# Fitting an antibody to a sugar transporter subunit

How can an antibody grip a surface where greasy side chains lie among charges of both signs? It must cover the nonpolar parts without stranding a charge away from water or a partner. That was the problem posed by subunit IIB of a PTS sugar transporter from an unclassified Paenibacillus.

Target sequence: MNVSVVCSLGLGTSFLLRLQTEQIFKDHGIPAIIQHIDLMTARSTVSDLYITTINHEFDPLGNKGTVVLIENVLDIDELKGKIDHFLKENNYV

Starting antibody Fv: VH: EVQLVESGGVVVQPGGSLRLSCAASGFTFKLYIMSWVRQAPGKGLEWVSLIFPGGSITYYADSVKGRFTISRDNSKNSLYLQMSSLRAEDTALYYCASPKGPIIIRKNYGMDVWGKGTTVTVSS VL: DIQMTQSPSSLSASVGDRVTITCQASQVINKYLNWYQQKPGKAPKLLIYDAKKLQTGVPSRFSGSGSGTDFTFTISSLQPEDIATYYCQQGYDRPLTFGPGTKVDIK

The two are predicted to dock like this:
């Protein structure tokens, strides 16, 4: 599975979001390639899942995957809940 | 309780302008794509417009493109439809609607929660 | 634009009958089809999304099938409260489009 973590600026909050995402997939035992990319690159990258914030939204029409919006990047329960829902809706768990 | 309440529908003359509002409650409005859907008297459903959670991505039906503008104010949990150059064929009951669940931007644009609608009549 | 058609435009059936409505898209929309029920004077209610997934709280007598361009909506045992107009809607691409509706009545 290809997962893109989208951010606009720096390593801080996007790094945390990527690390938390890696741990969640590891805890599920689901093999995933998790990359950290900017919004411009995300618009041209094919992934099964995109994790971003409200300020970096984009339309994944075509062959692009599901976009999950995170309101509070410090809230691991939000992130886990949204990833768990995606996995269930797409029959990975 | 999840609610969507539309307002602003009135009788207006052809060529006129009107702003519809939709007040949302009971869910995290700013995380949802929002749509306007209309239904002319005795007719079927017609999608009008949608707007992404951040407000930066919008889409319109060809029948309203250039005349209608969708917008949102996430701090007020409110969705808007600014209508201009109104025509008789814009006469309809206008619904605001939101998709299934908080995940979020998906390929299938469905509409799970609906308001009761507000009536716009374009008549001379 | 993706045109949606429905068949039949109306039907009458007895309580307990199996009811089938078909919906056809003018181009491939994969599984991105939704079904709605609308009772007179009420807002539409989403019954089925992604062609076959039942919305929470929707009775199991409702089902959907299909992929690509051809889709089917079924009520396995028609009940009096199922009198309504049923719409298919493609959620694949903009503009989003609805079918013309199928009116379902009880004999």
């Amino acid at each position: 599975m290809n997962v893109s973590v989208v951010c606009s600026l720096g390593l801080g909050t996007s790094f945390l979001l990527r690390l938390q995402t890696e741990q969640i997939f590891k805890d599920h035992g689901i093999p995933a390639i998790i990359q950290h990319i900017d919004l411009m690159t995300a618009r041209s990258t094919v992934s099964d899942l995109y994790i971003t914030t409200i300020n970096h939204e984009f339309d994944p029409l075509g062959n692009k995957g599901t976009v999950v919006l995170i309101e509070n990047v410090l809230d691991i329960d939000e992130l886990k809940g949204k990833i768990d829902h995606f996995l269930k809706e797409n029959n990975y768990v | 309780e999840v609610q969507l309440v539309e307002s602003g529908g009135v009788v207006v003359q052809p060529g006129g302008s009107l702003r519809l509002s939709c007040a949302a409650s009971g869910f995290t409005f700013k995380l949802y794509i929002m749509s306007w859907v209309r239904q002319a008297p005795g007719k079927g459903l017609e999608w009008v417009s949608l707007i992404f959670p951040g407000g930066s991505i919008t889409y319109y039906a060809d029948s309203v493109k250039g005349r209608f503008t969708i917008s949102r104010d996430n701090s007020k949990n409110s969705l808007y439809l600014q209508m201009s150059s109104l025509r008789a064929e814009d006469t309809a009951l206008y619904y605001c609607a939101s998709p299934k669940g908080p995940i979020i931007i998906r390929k299938n644009y469905g509409m799970d929660v609906w308001g009761k609608g507000t009536t716009v009549t374009v008549s001379s | 634009d993706i045109q949606m058609t429905q068949s039949p435009s109306s039907l009458s059936a007895s309580v307990g009958d199996r009811v089938t409505i078909t919906c056809q898209a003018s181009q491939v929309i994969n599984k991105y089809l939704n079904w709605y029920q609308q009772k007179p004077g009420k807002a539409p209610k989403l019954l089925i999304y992604d062609a076959k997934k039942l919305q929470t709280g929707v009775p199991s007598r409702f089902s959907g099938s299909g992929s690509g361009t051809d889709f089917t909506f079924t009520i396995s045992s028609l009940q009096p409260e199922d009198i309504a107009t049923y719409y298919c809607q493609q959620g694949y691409d903009r503009p989003l489009t609805f079918g013309p509706g199928t009116k379902v009545d009880i004999k």

All structures and changes in binding described here were predicted, not measured. Antibody residues carry H: (heavy) or L: (light), target residues have no prefix, and numbering is sequential along each chain. Each variant was compared with the parent, the best design up to that point.

## CDR-H1 and CDR-H3 around L69 and K64

H:L31I replaced a leucine that only grazed L69, E71 and K82. Predicted binding held level, and the parent stayed. Isoleucine rested against E71, while H:S56 lost its backbone hydrogen bond to E57. Neither isomer could pair with the nearby charges.

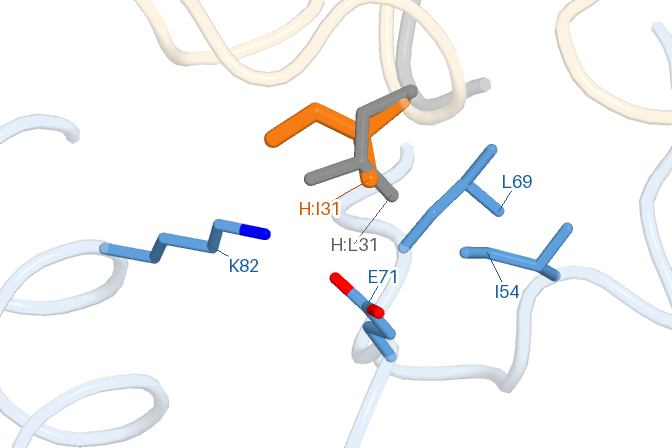
H:L31I near I54, L69, E71 and K82, with the old side chain gray, the new one orange and target residues blue. These views use one predicted model apiece and draw its polar contacts as dashes; a bond that most other predictions lack is treated as absent in the text.

H:I104L altered an isoleucine lying against L69. The modelled interaction was essentially unchanged, so the mutation was not kept. Leucine merely brushed V67 and L69, suggesting that the original contact contributed little.

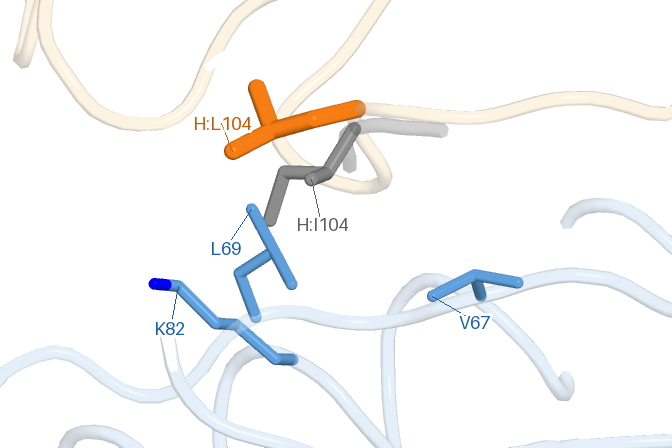
H:I104L beside V67, L69 and K82.

H:S56L and H:K107R came together. The serine had hydrogen-bonded to E57, and the lysine had touched K64 and bonded to its backbone. This variant matched the parent in silico without replacing it. Leucine kept the backbone bond to E57 and contacted N55 and E57, while arginine still touched K64 but bonded to the L61 backbone. Gains may have offset losses.

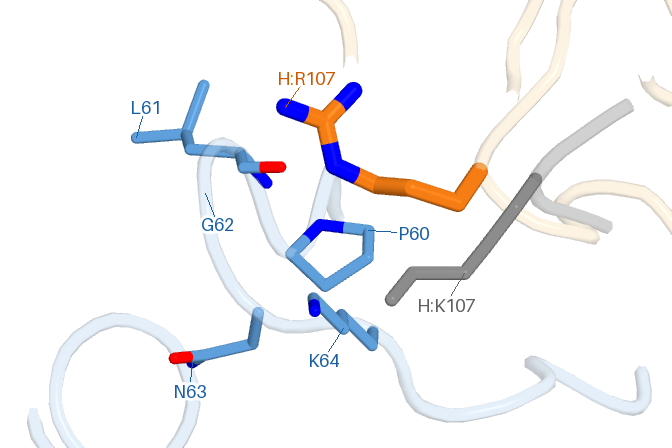
H:K107R alongside the target loop from P60 to K64.

## CDR-H2 at E57 and CDR-H1 at K82

H:F52M and H:G54F changed a ring lying against E57 and D59 and a glycine whose backbone bonded to E57. The modelled interface deteriorated sharply, and both were discarded. No reliable binding arrangement emerged. Losing the ring, crowding the glycine's turn, or both could have been responsible.

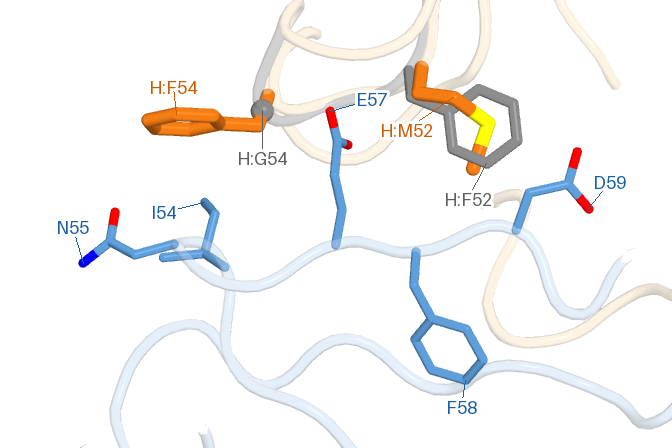
H:F52M and H:G54F near I54, N55, E57, F58 and D59.

H:I57S shortened a side chain touching E57 and F58, and L:Y92K replaced a tyrosine with no consistent target contact. The pair underperformed badly in silico and was dropped. The antibody could not be placed with confidence, and neither mutation could be blamed alone.

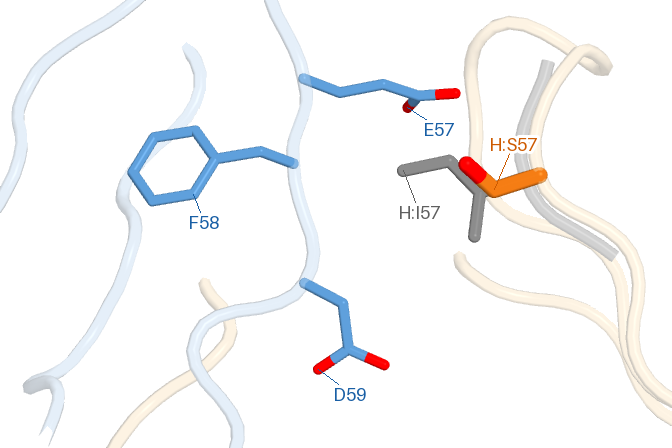
H:I57S near E57, F58 and D59, with the variant overlaid on the parent's pose.

H:L31D and H:F52W revisited the leucine grazing L69, E71 and K82 and the ring against E57 and D59. Together they were predicted to boost binding, and this variant became the parent. Aspartate formed a salt bridge with K82, and tryptophan extended the ring's reach to F58 and V67. Elsewhere, H:K107 bonded to N90, though H:R106 approached the like-charged K64. Charge pairing and broader burial were both plausible contributors.

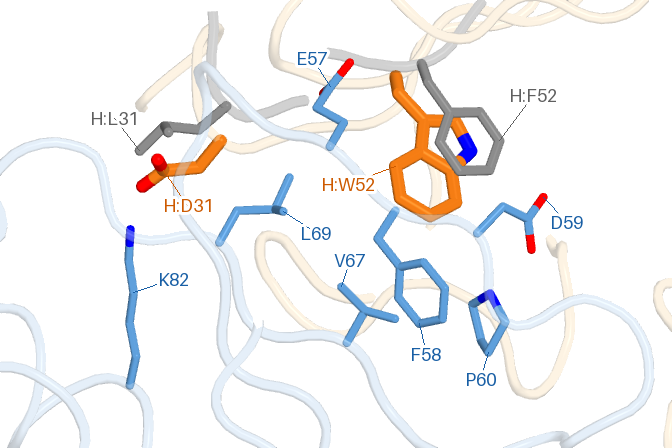
H:L31D and H:F52W with K82, E57 to P60, V67 and L69.

H:G54K put a side chain on the glycine bonded to E57. The modelled interaction got much weaker, and glycine stayed. Lysine preserved the backbone bond and added contact with E57, so the contacts did not explain the loss. Glycine may permit a backbone shape that larger residues resist, which would also fit the earlier H:G54F variant.

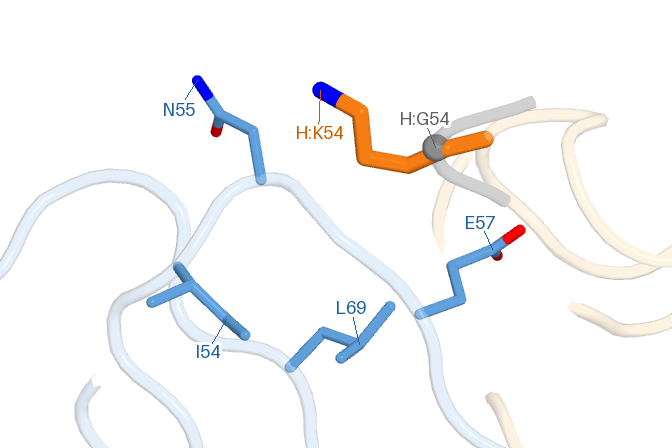
H:G54K near I54, N55, E57 and L69.

H:I57N exchanged the isoleucine against E57 and F58 for a polar residue of similar size. It was predicted to diminish binding greatly and was rejected. Asparagine made a backbone bond to E57 but left F58, and H:G55 lost its bond to E57, although H:P102 gained contact with H85. As with serine, the likely cost was nonpolar cover for F58.

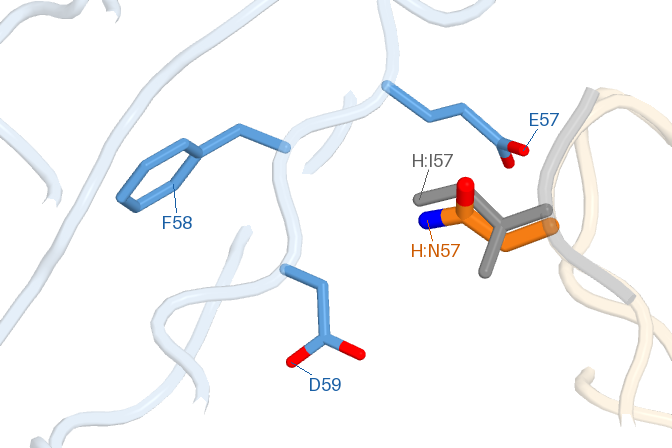
H:I57N beside E57, F58 and D59.

## Charges around K82, D59 and K64

H:D31K reversed the charge that paired with K82. The variant underperformed in silico, so aspartate remained. Lysine found no lasting partner, and CDR-H3 contacts shifted: H:I104 reached V68, but H:I103 left H85 and H:K107 left N90. Losing the salt bridge was the simplest explanation.

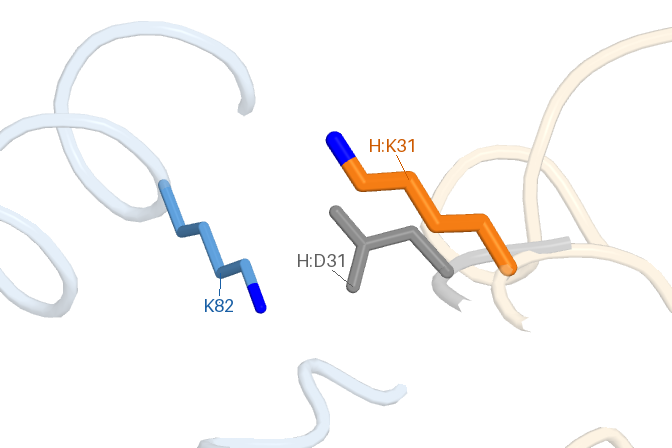
H:D31K opposite K82.

H:W52R replaced the ring spanning E57, F58, D59 and V67, while L:Y92E replaced a tyrosine that now touched K64 and made a backbone bond to it. The modelled interface deteriorated severely, and the parent stood. No trustworthy complex was obtained. Each new charge looked complementary to its neighbours, but perhaps could not make up for a lost aromatic surface.

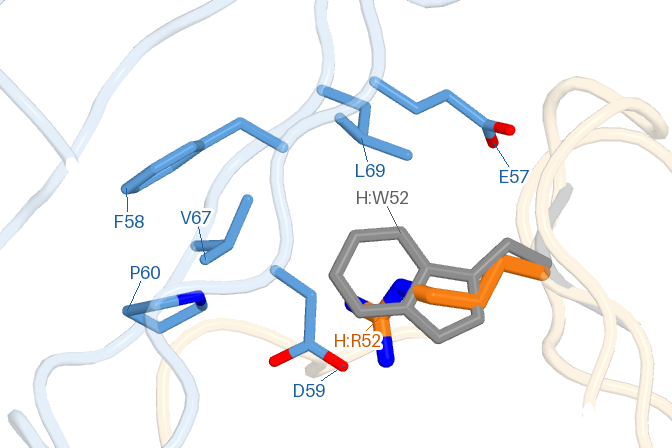
H:W52R near E57 to P60, V67 and L69, with the variant overlaid on the parent's pose.

H:D31E lengthened the acid bridging to K82. Predicted binding was about the same, and aspartate was retained. Glutamate kept the bridge but came near the like-charged E78, while H:K107 gained contact with G65 and H:G55 lost its E57 bond. Charge apparently mattered more than length here.

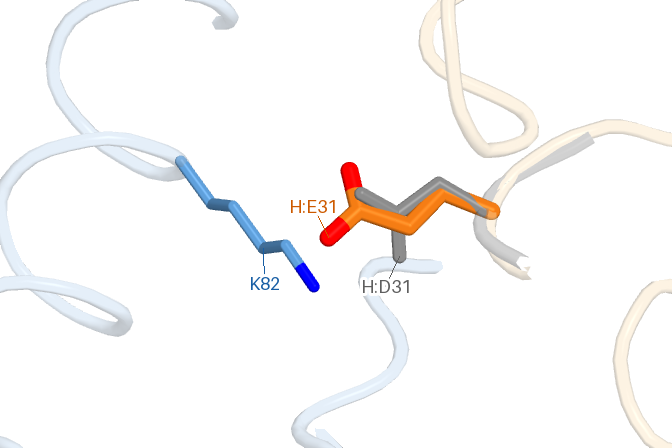
H:D31E opposite K82.

## The H85 helix and the loop from D59 to K64

H:I104Y enlarged an isoleucine that, in this parent, touched E89. The modelled interaction got stronger, and tyrosine was carried forward. Its ring lay against V68, K82 and H85. H:I103 moved from K82 and H85 to L69, H:I105 reached H85 and E89, and H:K30 lost some contact with E71. The ring probably filled the space between strand and helix better than isoleucine or leucine could.

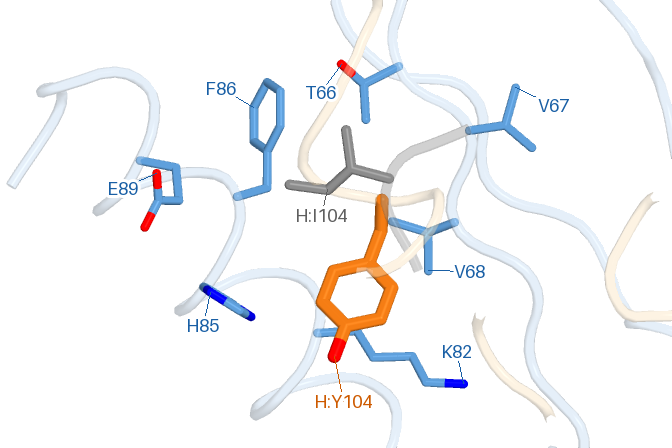
H:I104Y among T66, V67, V68, K82, H85, F86 and E89.

H:Y59F removed a hydroxyl bonded to D59, and L:R94W replaced an arginine that had originally bridged to D59 but now only skimmed L61. The pair was predicted to diminish binding sharply and was not adopted. Phenylalanine hardly reached D59, tryptophan found no stable contact, and CDR-H3 lost contacts with L69 and H85. Leaving D59 without these polar partners was a likely cause, though the mutations were not separated.

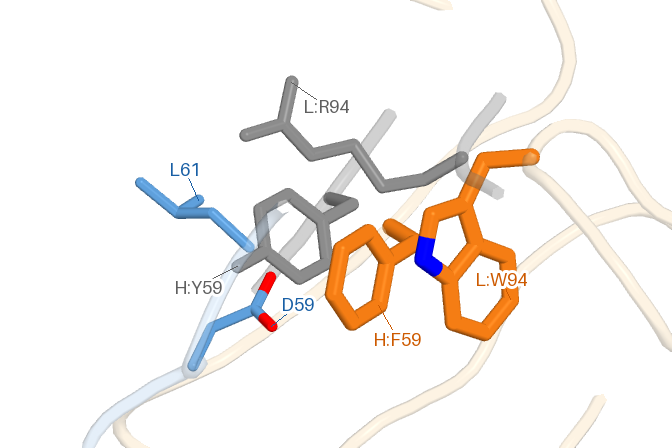
H:Y59F and L:R94W near D59 and L61.

H:W52N shrank the side chain covering E57, F58, D59 and V67. This variant fell far below the parent in silico, so tryptophan stayed. Its placement on the target was uncertain. Made alone, the mutation suggested that the ring was an anchor, consistent with the methionine and arginine variants.

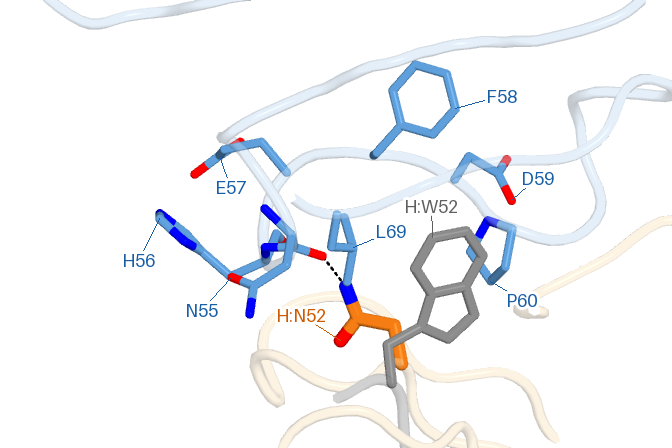
H:W52N near N55 to P60 and L69.

L:D93Q neutralized an aspartate in marginal contact with K64. It outperformed the parent in silico and was kept. Glutamine made no persistent target contact, so the contacts left this gain unexplained.

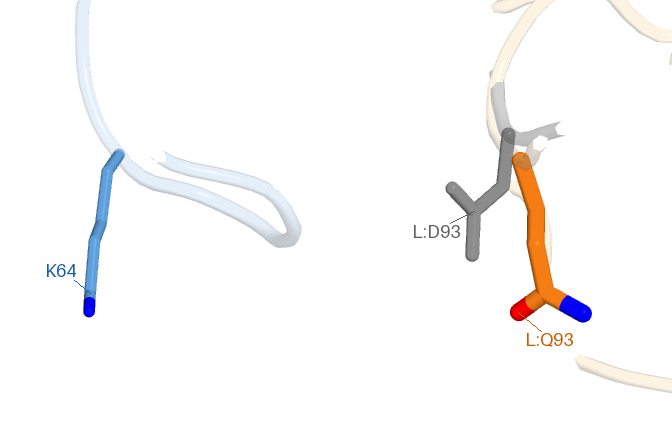
L:D93Q near K64.

## What this target wants

The best design carried H:L31D, H:F52W, H:I104Y and L:D93Q. Its interface was modelled with confidence, and its predicted binding was far stronger than the starting antibody's.

Final sequences: VH: EVQLVESGGVVVQPGGSLRLSCAASGFTFKDYIMSWVRQAPGKGLEWVSLIWPGGSITYYADSVKGRFTISRDNSKNSLYLQMSSLRAEDTALYYCASPKGPIYIRKNYGMDVWGKGTTVTVSS VL: DIQMTQSPSSLSASVGDRVTITCQASQVINKYLNWYQQKPGKAPKLLIYDAKKLQTGVPSRFSGSGSGTDFTFTISSLQPEDIATYYCQQGYQRPLTFGPGTKVDIK

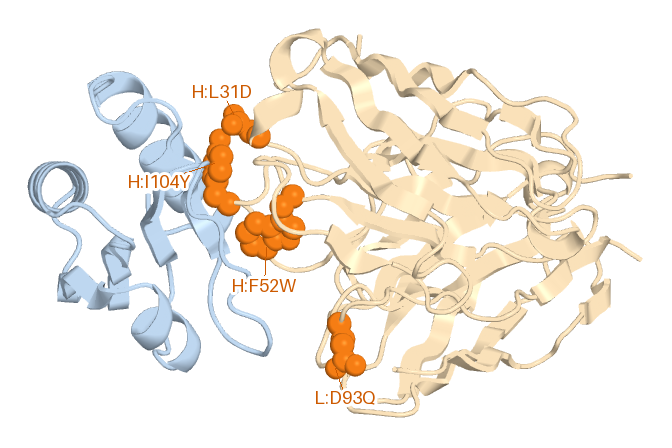
The final complex, with the target pale blue, the antibody pale orange and side chains changed from the start as orange spheres.

The predictions favored aromatic anchors: tryptophan at H:52 across E57 to P60 and V67, and tyrosine at H:104 against V68, K82 and H85, with a hydrogen bond to H85. They also favored nonpolar H:I57 against F58, and glycine at H:54 within the turn whose backbone held E57.

Around these, the preferred design paired the target's charges. An acid at H:31 met K82, H:Y59 and L:R94 met D59, and H:K30 and H:R106 met E71 and E89, although those last pairings were never tested by mutation. Glutamine was preferred to aspartate at L:93, for unclear reasons.

The predictions argued against a nonaromatic residue at H:52, a large side chain at H:54, a small or polar one at H:57, a positive charge facing K82, and removing the polar partners of D59 together.